# Reading a minibinder interface on 4-oxalocrotonate tautomerase

This site on 4-oxalocrotonate tautomerase poses a mixed chemical problem. Acidic side chains, exposed backbone and nonpolar patches lie close together, so a binder must cover the greasy surfaces while compensating polar groups for the water they lose.

Target sequence: MPVYNIATNYPLNYEIRKATAARITDIHCQLTGAPPEFVNVIFMHGHPLKKGKELSVICNVRSGGNRNAELTEDLRVAIRNGISETTGYLPQEVSAHLLGFPASWAMEGGEILPEPGEETAWLHRTHSA

Starting minibinder, 94 residues: SAYPKALAENIARRANYKSEEEMQRIAKYVVRFFARQGKYKEAAEFLESLIKLAKERGVKFPELLNLLKLILKEARKKPKEILKALDEIFKVKD

All structures and binding outcomes here are computed predictions, not measurements.

Initially, the binder's first helix lies against target residues including Tyr10, Ile16 and Thr86 through Tyr89, while its second covers parts of the stretch from Ser84 to Pro91. Each round changes the template, meaning the best design so far, and is judged against it. Only improvements carry forward.

## Round 1

Q: L7I would impair recognition of the target. True?

A: True, recognition is predicted to suffer. Binder Leu7, in helix 1, rests on target Thr87, and isoleucine also reaches Thr86 and Gly88. Despite the wider contact, branching near the backbone may fit this spot poorly.

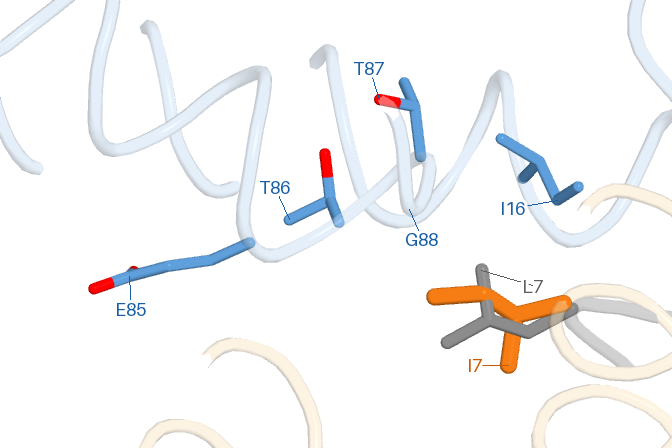
L7I, with the old side chain gray, the new one orange, and target Ile16 and Glu85 through Gly88 blue. Here and below, any dashes link polar atoms that lie close in one sampled model; a bond that most other predictions lack is treated as absent in the text.

## Round 2

Q: Is A6I likely to harm binding?

A: Yes, it is likely harmful. Binder Ala6, in helix 1, touches target Asn13. Isoleucine extends to Glu15 and Ile16, but binder Ala2 leaves target Glu15 and binder Arg13 loses its hydrogen bond to target Tyr89. The added bulk may nudge the helix.

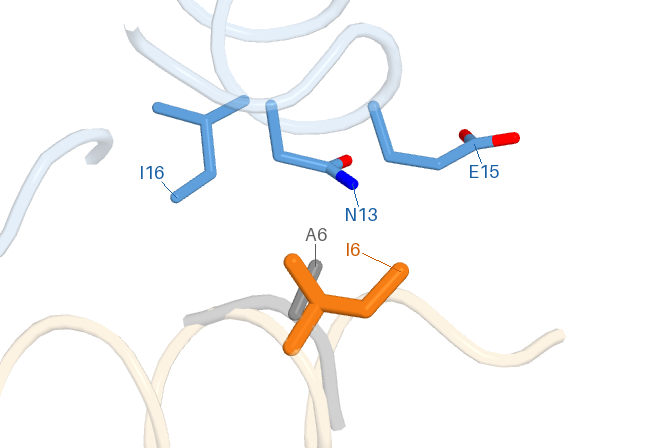
A6I beside target Asn13, Glu15 and Ile16.

## Round 3

Q: Does R14H/K18L reduce binding?

A: Yes, predicted binding falls sharply. Binder Arg14 (helix 1) and Lys18 (the following loop) form salt bridges with target Glu93, and Arg14 also meets target Tyr89 and the Gly88 backbone. The variant cannot be placed reliably, so lost charge pairing is only a plausible explanation.

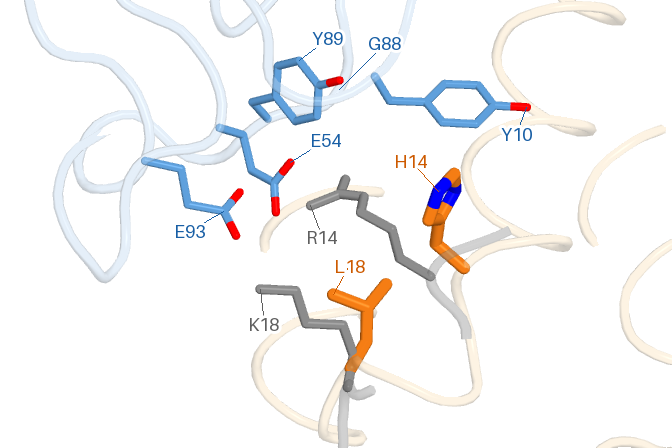
R14H/K18L laid onto the template's pose, near target Glu54, Gly88, Tyr89 and Glu93.

## Round 4

Q: Is I11M/K18A worth synthesizing for tighter binding?

A: No, it is predicted to bind far worse. Binder Ile11, in helix 1, lies against target Gly88, and binder Lys18 pairs with target Glu93. Neither replacement keeps a stable contact, and binder Arg13 and Arg14 lose their hydrogen bonds. Either change could be responsible.

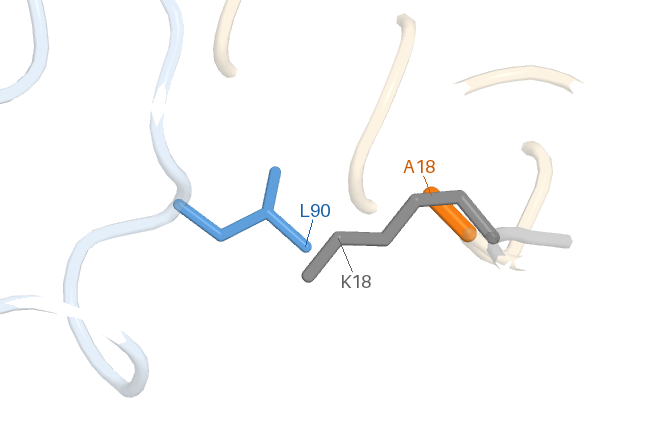
K18A near target Leu90, with the old binder laid onto the new pose.

## Round 5

Q: Does A6F compromise binding relative to the template?

A: Yes, severely in the model. Phenylalanine keeps alanine's contact with target Asn13 and adds Glu15, while binder Ala2 and Arg13 suffer the same losses as with isoleucine. An aromatic ring seems too large here.

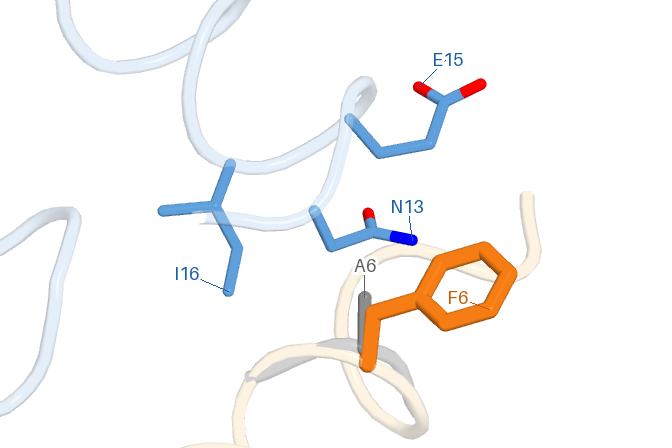
A6F beside target Asn13, Glu15 and Ile16.

## Round 6

Q: R13H/K18R would impair recognition. True?

A: True, weaker recognition is expected. Binder Arg13 lies against target Tyr10 and hydrogen-bonds to Tyr89, whereas the shorter histidine only grazes Tyr10. Binder Arg18 preserves the bridge to target Glu93, while binder Arg14 trades its bond with target Gly88 for a bridge to Glu54.

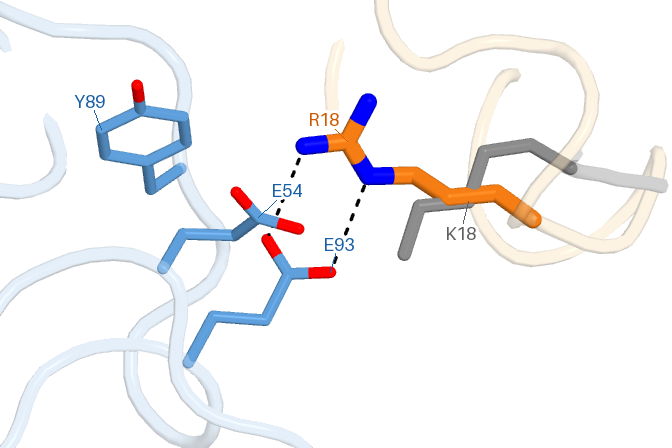
K18R with target Glu54, Tyr89 and Glu93.

## Round 7

Q: Is A6G/R25L likely to harm binding?

A: Yes, the predicted harm is large. Binder Gly6 only brushes target Asn13 and Ile16, while binder Leu25, in helix 2, settles on target Leu90, which arginine scarcely reaches. Glycine may cost both packing and helix stability, though neither change is tested alone.

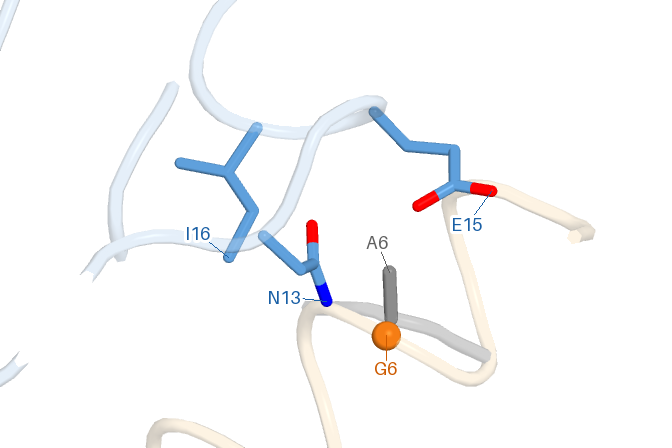
A6G beside target Asn13, Glu15 and Ile16.

## Round 8

Q: Does L7F reduce binding?

A: Yes, computed binding drops greatly. Binder Leu7 sits on target Thr87, but the phenylalanine variant yields no dependable arrangement to inspect. Together with L7I, this suggests a space suited to leucine's shape.

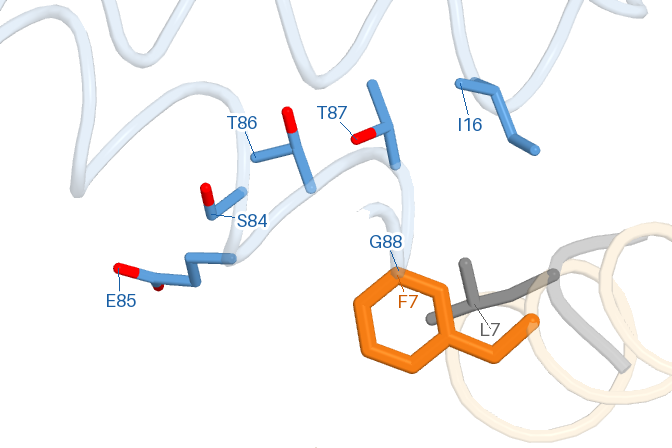
L7F with target Ile16 and Ser84 through Gly88.

## Round 9

Q: Is A6M worth synthesizing for tighter binding?

A: No, it is expected to bind worse. Methionine touches target Asn13 just as alanine does, so the contacts do not explain the loss, although it fits a size limit here.

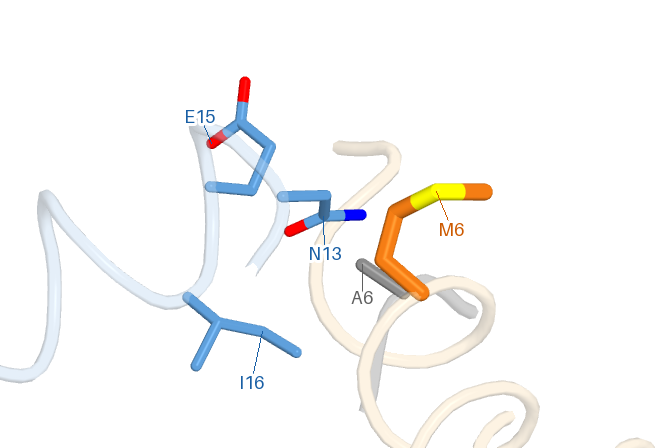
A6M beside target Asn13, Glu15 and Ile16.

## Round 10

Q: Does Y3I/I26T compromise binding relative to the template?

A: Yes, by a wide predicted margin. Binder Tyr3, in helix 1, covers target Glu15, Ile16 and Ala19 and hydrogen-bonds to the Thr86 backbone. Binder Ile26, in helix 2, covers target Gly88 and Leu90. Both smaller replacements make only glancing contact, and new interactions with target Tyr10 and Glu54 apparently cannot compensate.

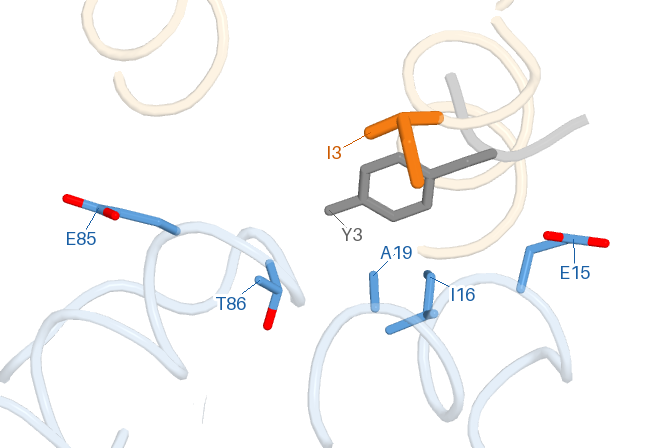
Y3I with target Glu15, Ile16, Ala19 and Thr86.

## Round 11

Q: A6L/F33Y would impair recognition. True?

A: True, modelled recognition declines. Binder Leu6 reaches beyond target Asn13 to Glu15, which binder Ala2 vacates. In helix 2, binder Tyr33 keeps phenylalanine's contacts with target Glu85 and Thr86. Earlier rounds make leucine suspect, but tyrosine may contribute.

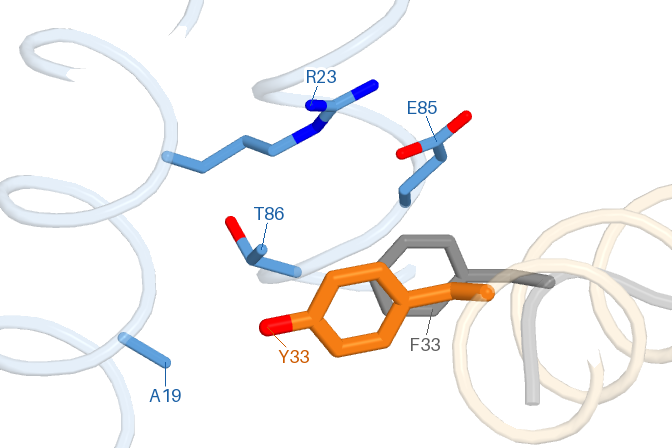
F33Y with target Ala19, Arg23, Glu85 and Thr86.

## Round 12

Q: Is Y3M likely to harm binding?

A: Yes, harm is predicted. Methionine touches target Ala19 and Thr86 but gives up Glu15, Ile16 and the backbone hydrogen bond, and binder Ala6 leaves target Asn13. Tyrosine's broad ring and hydroxyl probably both matter.

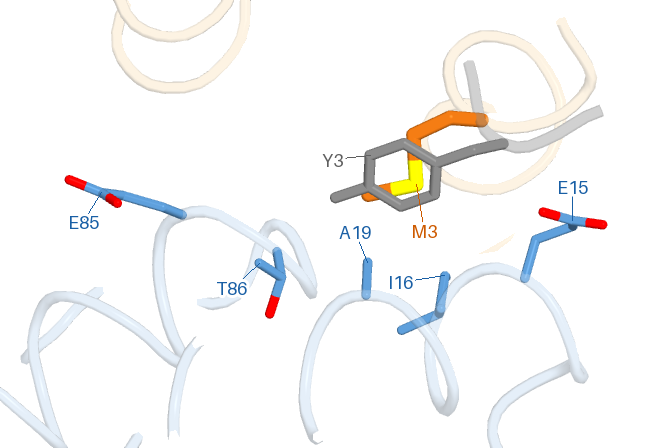
Y3M with target Glu15, Ile16, Ala19 and Thr86.

## Round 13

Q: Does N10T/R25F reduce binding?

A: Yes, predicted binding is much weaker. Binder Asn10, in helix 1, contacts target Ile16 and hydrogen-bonds to the Thr87 backbone, whereas threonine merely skims Ile16 and Tyr89. Binder Phe25 gains packing on target Leu90, and binder Arg13 loses its hydrogen bond. The missing amide is a plausible but unisolated cause.

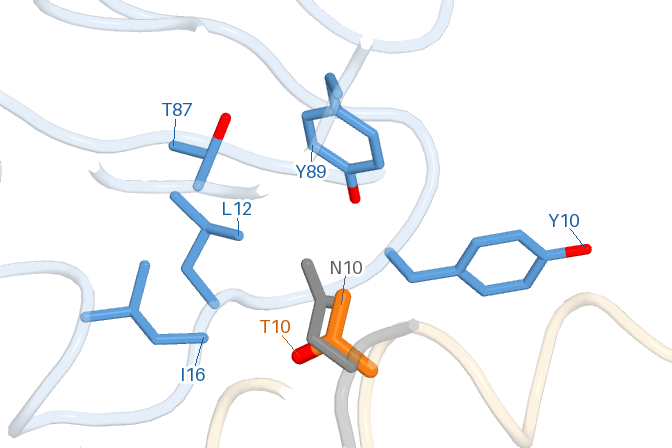
N10T with target Tyr10, Ile16, Thr87 and Tyr89.

## Round 14

Q: Is R13M worth synthesizing for tighter binding?

A: No, weaker binding is expected. Methionine retains contact with target Tyr10 but cannot donate arginine's hydrogen bond to Tyr89, and binder Asn10 loses its bond to target Thr87. Nonpolar contact alone appears insufficient.

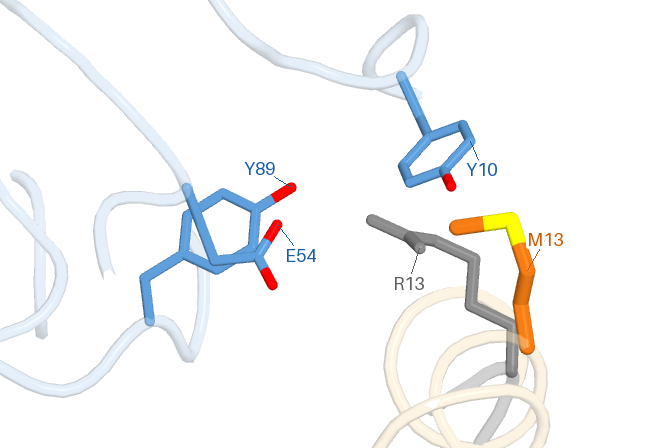
R13M with target Tyr10, Glu54 and Tyr89.

## Round 15

Q: Does K18R compromise binding relative to the template?

A: No, predicted binding roughly matches the template, which stays. Either positive side chain pairs with target Glu93. Binder Arg13 loses its hydrogen bond and Arg14 leaves target Gly88 and Tyr89, perhaps offset by its new bridge to target Glu54. This points to R13H as the liability in round 6.

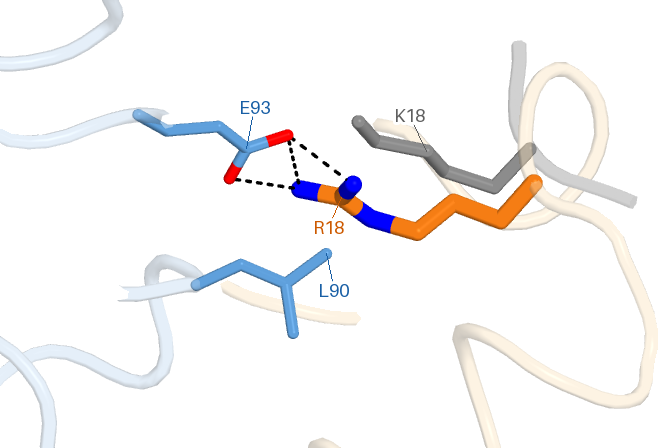
K18R with target Leu90 and Glu93.

## Round 16

Q: A2K would impair recognition. True?

A: Not true; predicted recognition holds steady, and the template keeps alanine. Both residues touch target Glu15 from the start of helix 1. Lysine forms no salt bridge, perhaps because its charge stays in water.

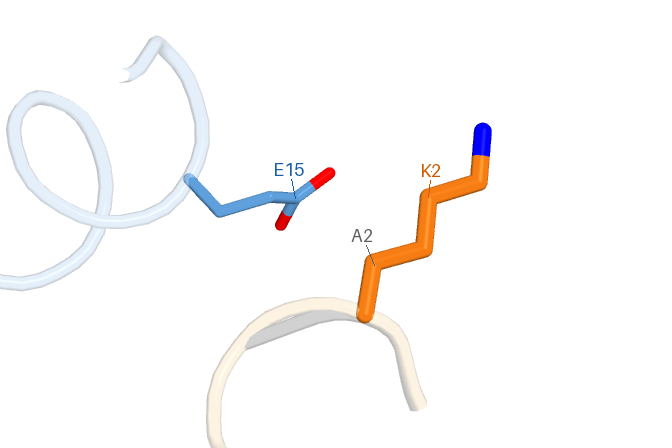
A2K beside target Glu15.

## Round 17

Q: Is F33V likely to harm binding?

A: No, a large benefit is predicted, and this variant becomes the template. Binder Val33 keeps contact with target Glu85 but releases Thr86. Binder Arg14 swaps its bond to target Gly88 for a bridge to Glu54, a swap also seen without benefit in round 15. Removing the ring may let the helices seat better, though the contacts leave this uncertain.

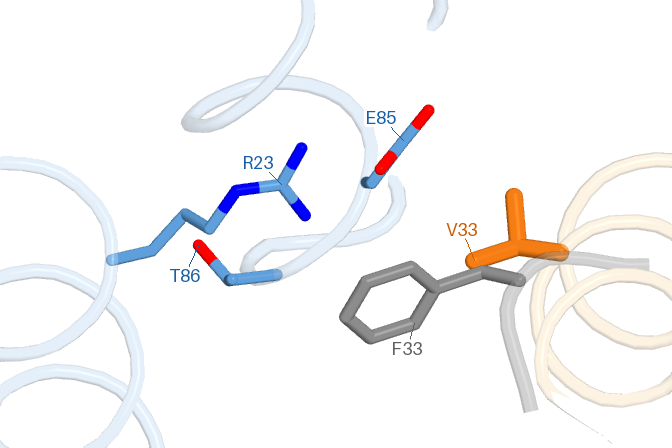
F33V with target Arg23, Glu85 and Thr86.

## Round 18

Q: Does R25V/L67N reduce binding?

A: No, predicted binding increases, and both changes join F33V. Binder Val25 rests against target Leu90, which arginine only grazes, while position 67, in helix 4, has no lasting target contact either way. Binder Ala6 gains a backbone hydrogen bond to target Asn13, and binder Ile11 regains target Gly88. Nonpolar packing may help, but neither change is isolated.

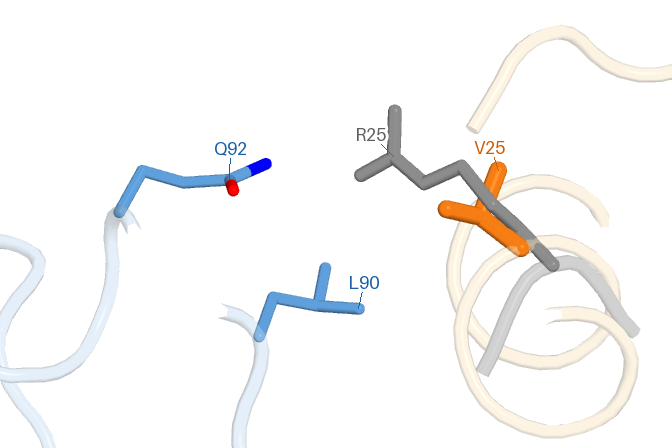
R25V with target Leu90 and Gln92.

## What the target wants

The best design overall carries R25V/F33V/L67N. It is predicted to bind far better than the start, with a confidently modelled interface.

Final sequence: SAYPKALAENIARRANYKSEEEMQVIAKYVVRVFARQGKYKEAAEFLESLIKLAKERGVKFPELLNNLKLILKEARKKPKEILKALDEIFKVKD

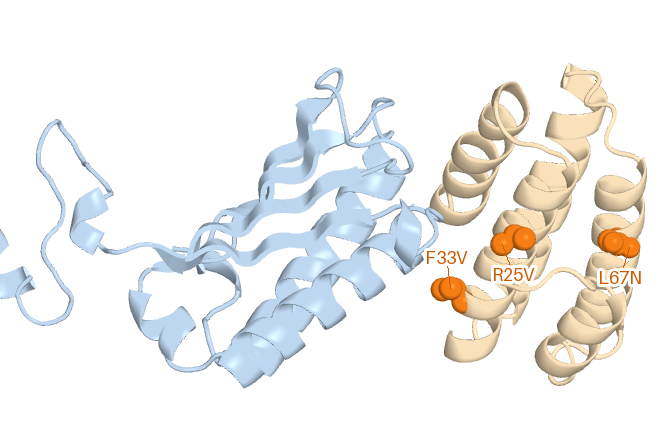
The final complex, with the target pale blue, the binder pale orange and the R25V/F33V/L67N side chains as orange spheres.

On binder helix 1, the predictions favor Tyr3 and Asn10, which combine packing with hydrogen bonds to the target backbone, alongside small Ala6 and aliphatic Leu7 and Ile11. They also favor long, positive side chains: binder Arg13 against target Tyr10 and Tyr89, binder Arg14 between target Glu54 and Glu93, and lysine or arginine at position 18.

On binder helix 2, they favor compact valine at position 33, with Val25, Ile26 and the unvaried Tyr29 around target Leu90. Evidence for positions 10, 11, 14, 25 and 26 comes only from paired changes, and covering Leu90 from position 25 does not guarantee a gain.

The predictions argue against enlarging binder position 6, reshaping Leu7, removing the groups that hydrogen-bond to target Thr86 and Thr87, or stripping the positive charge facing target Glu93.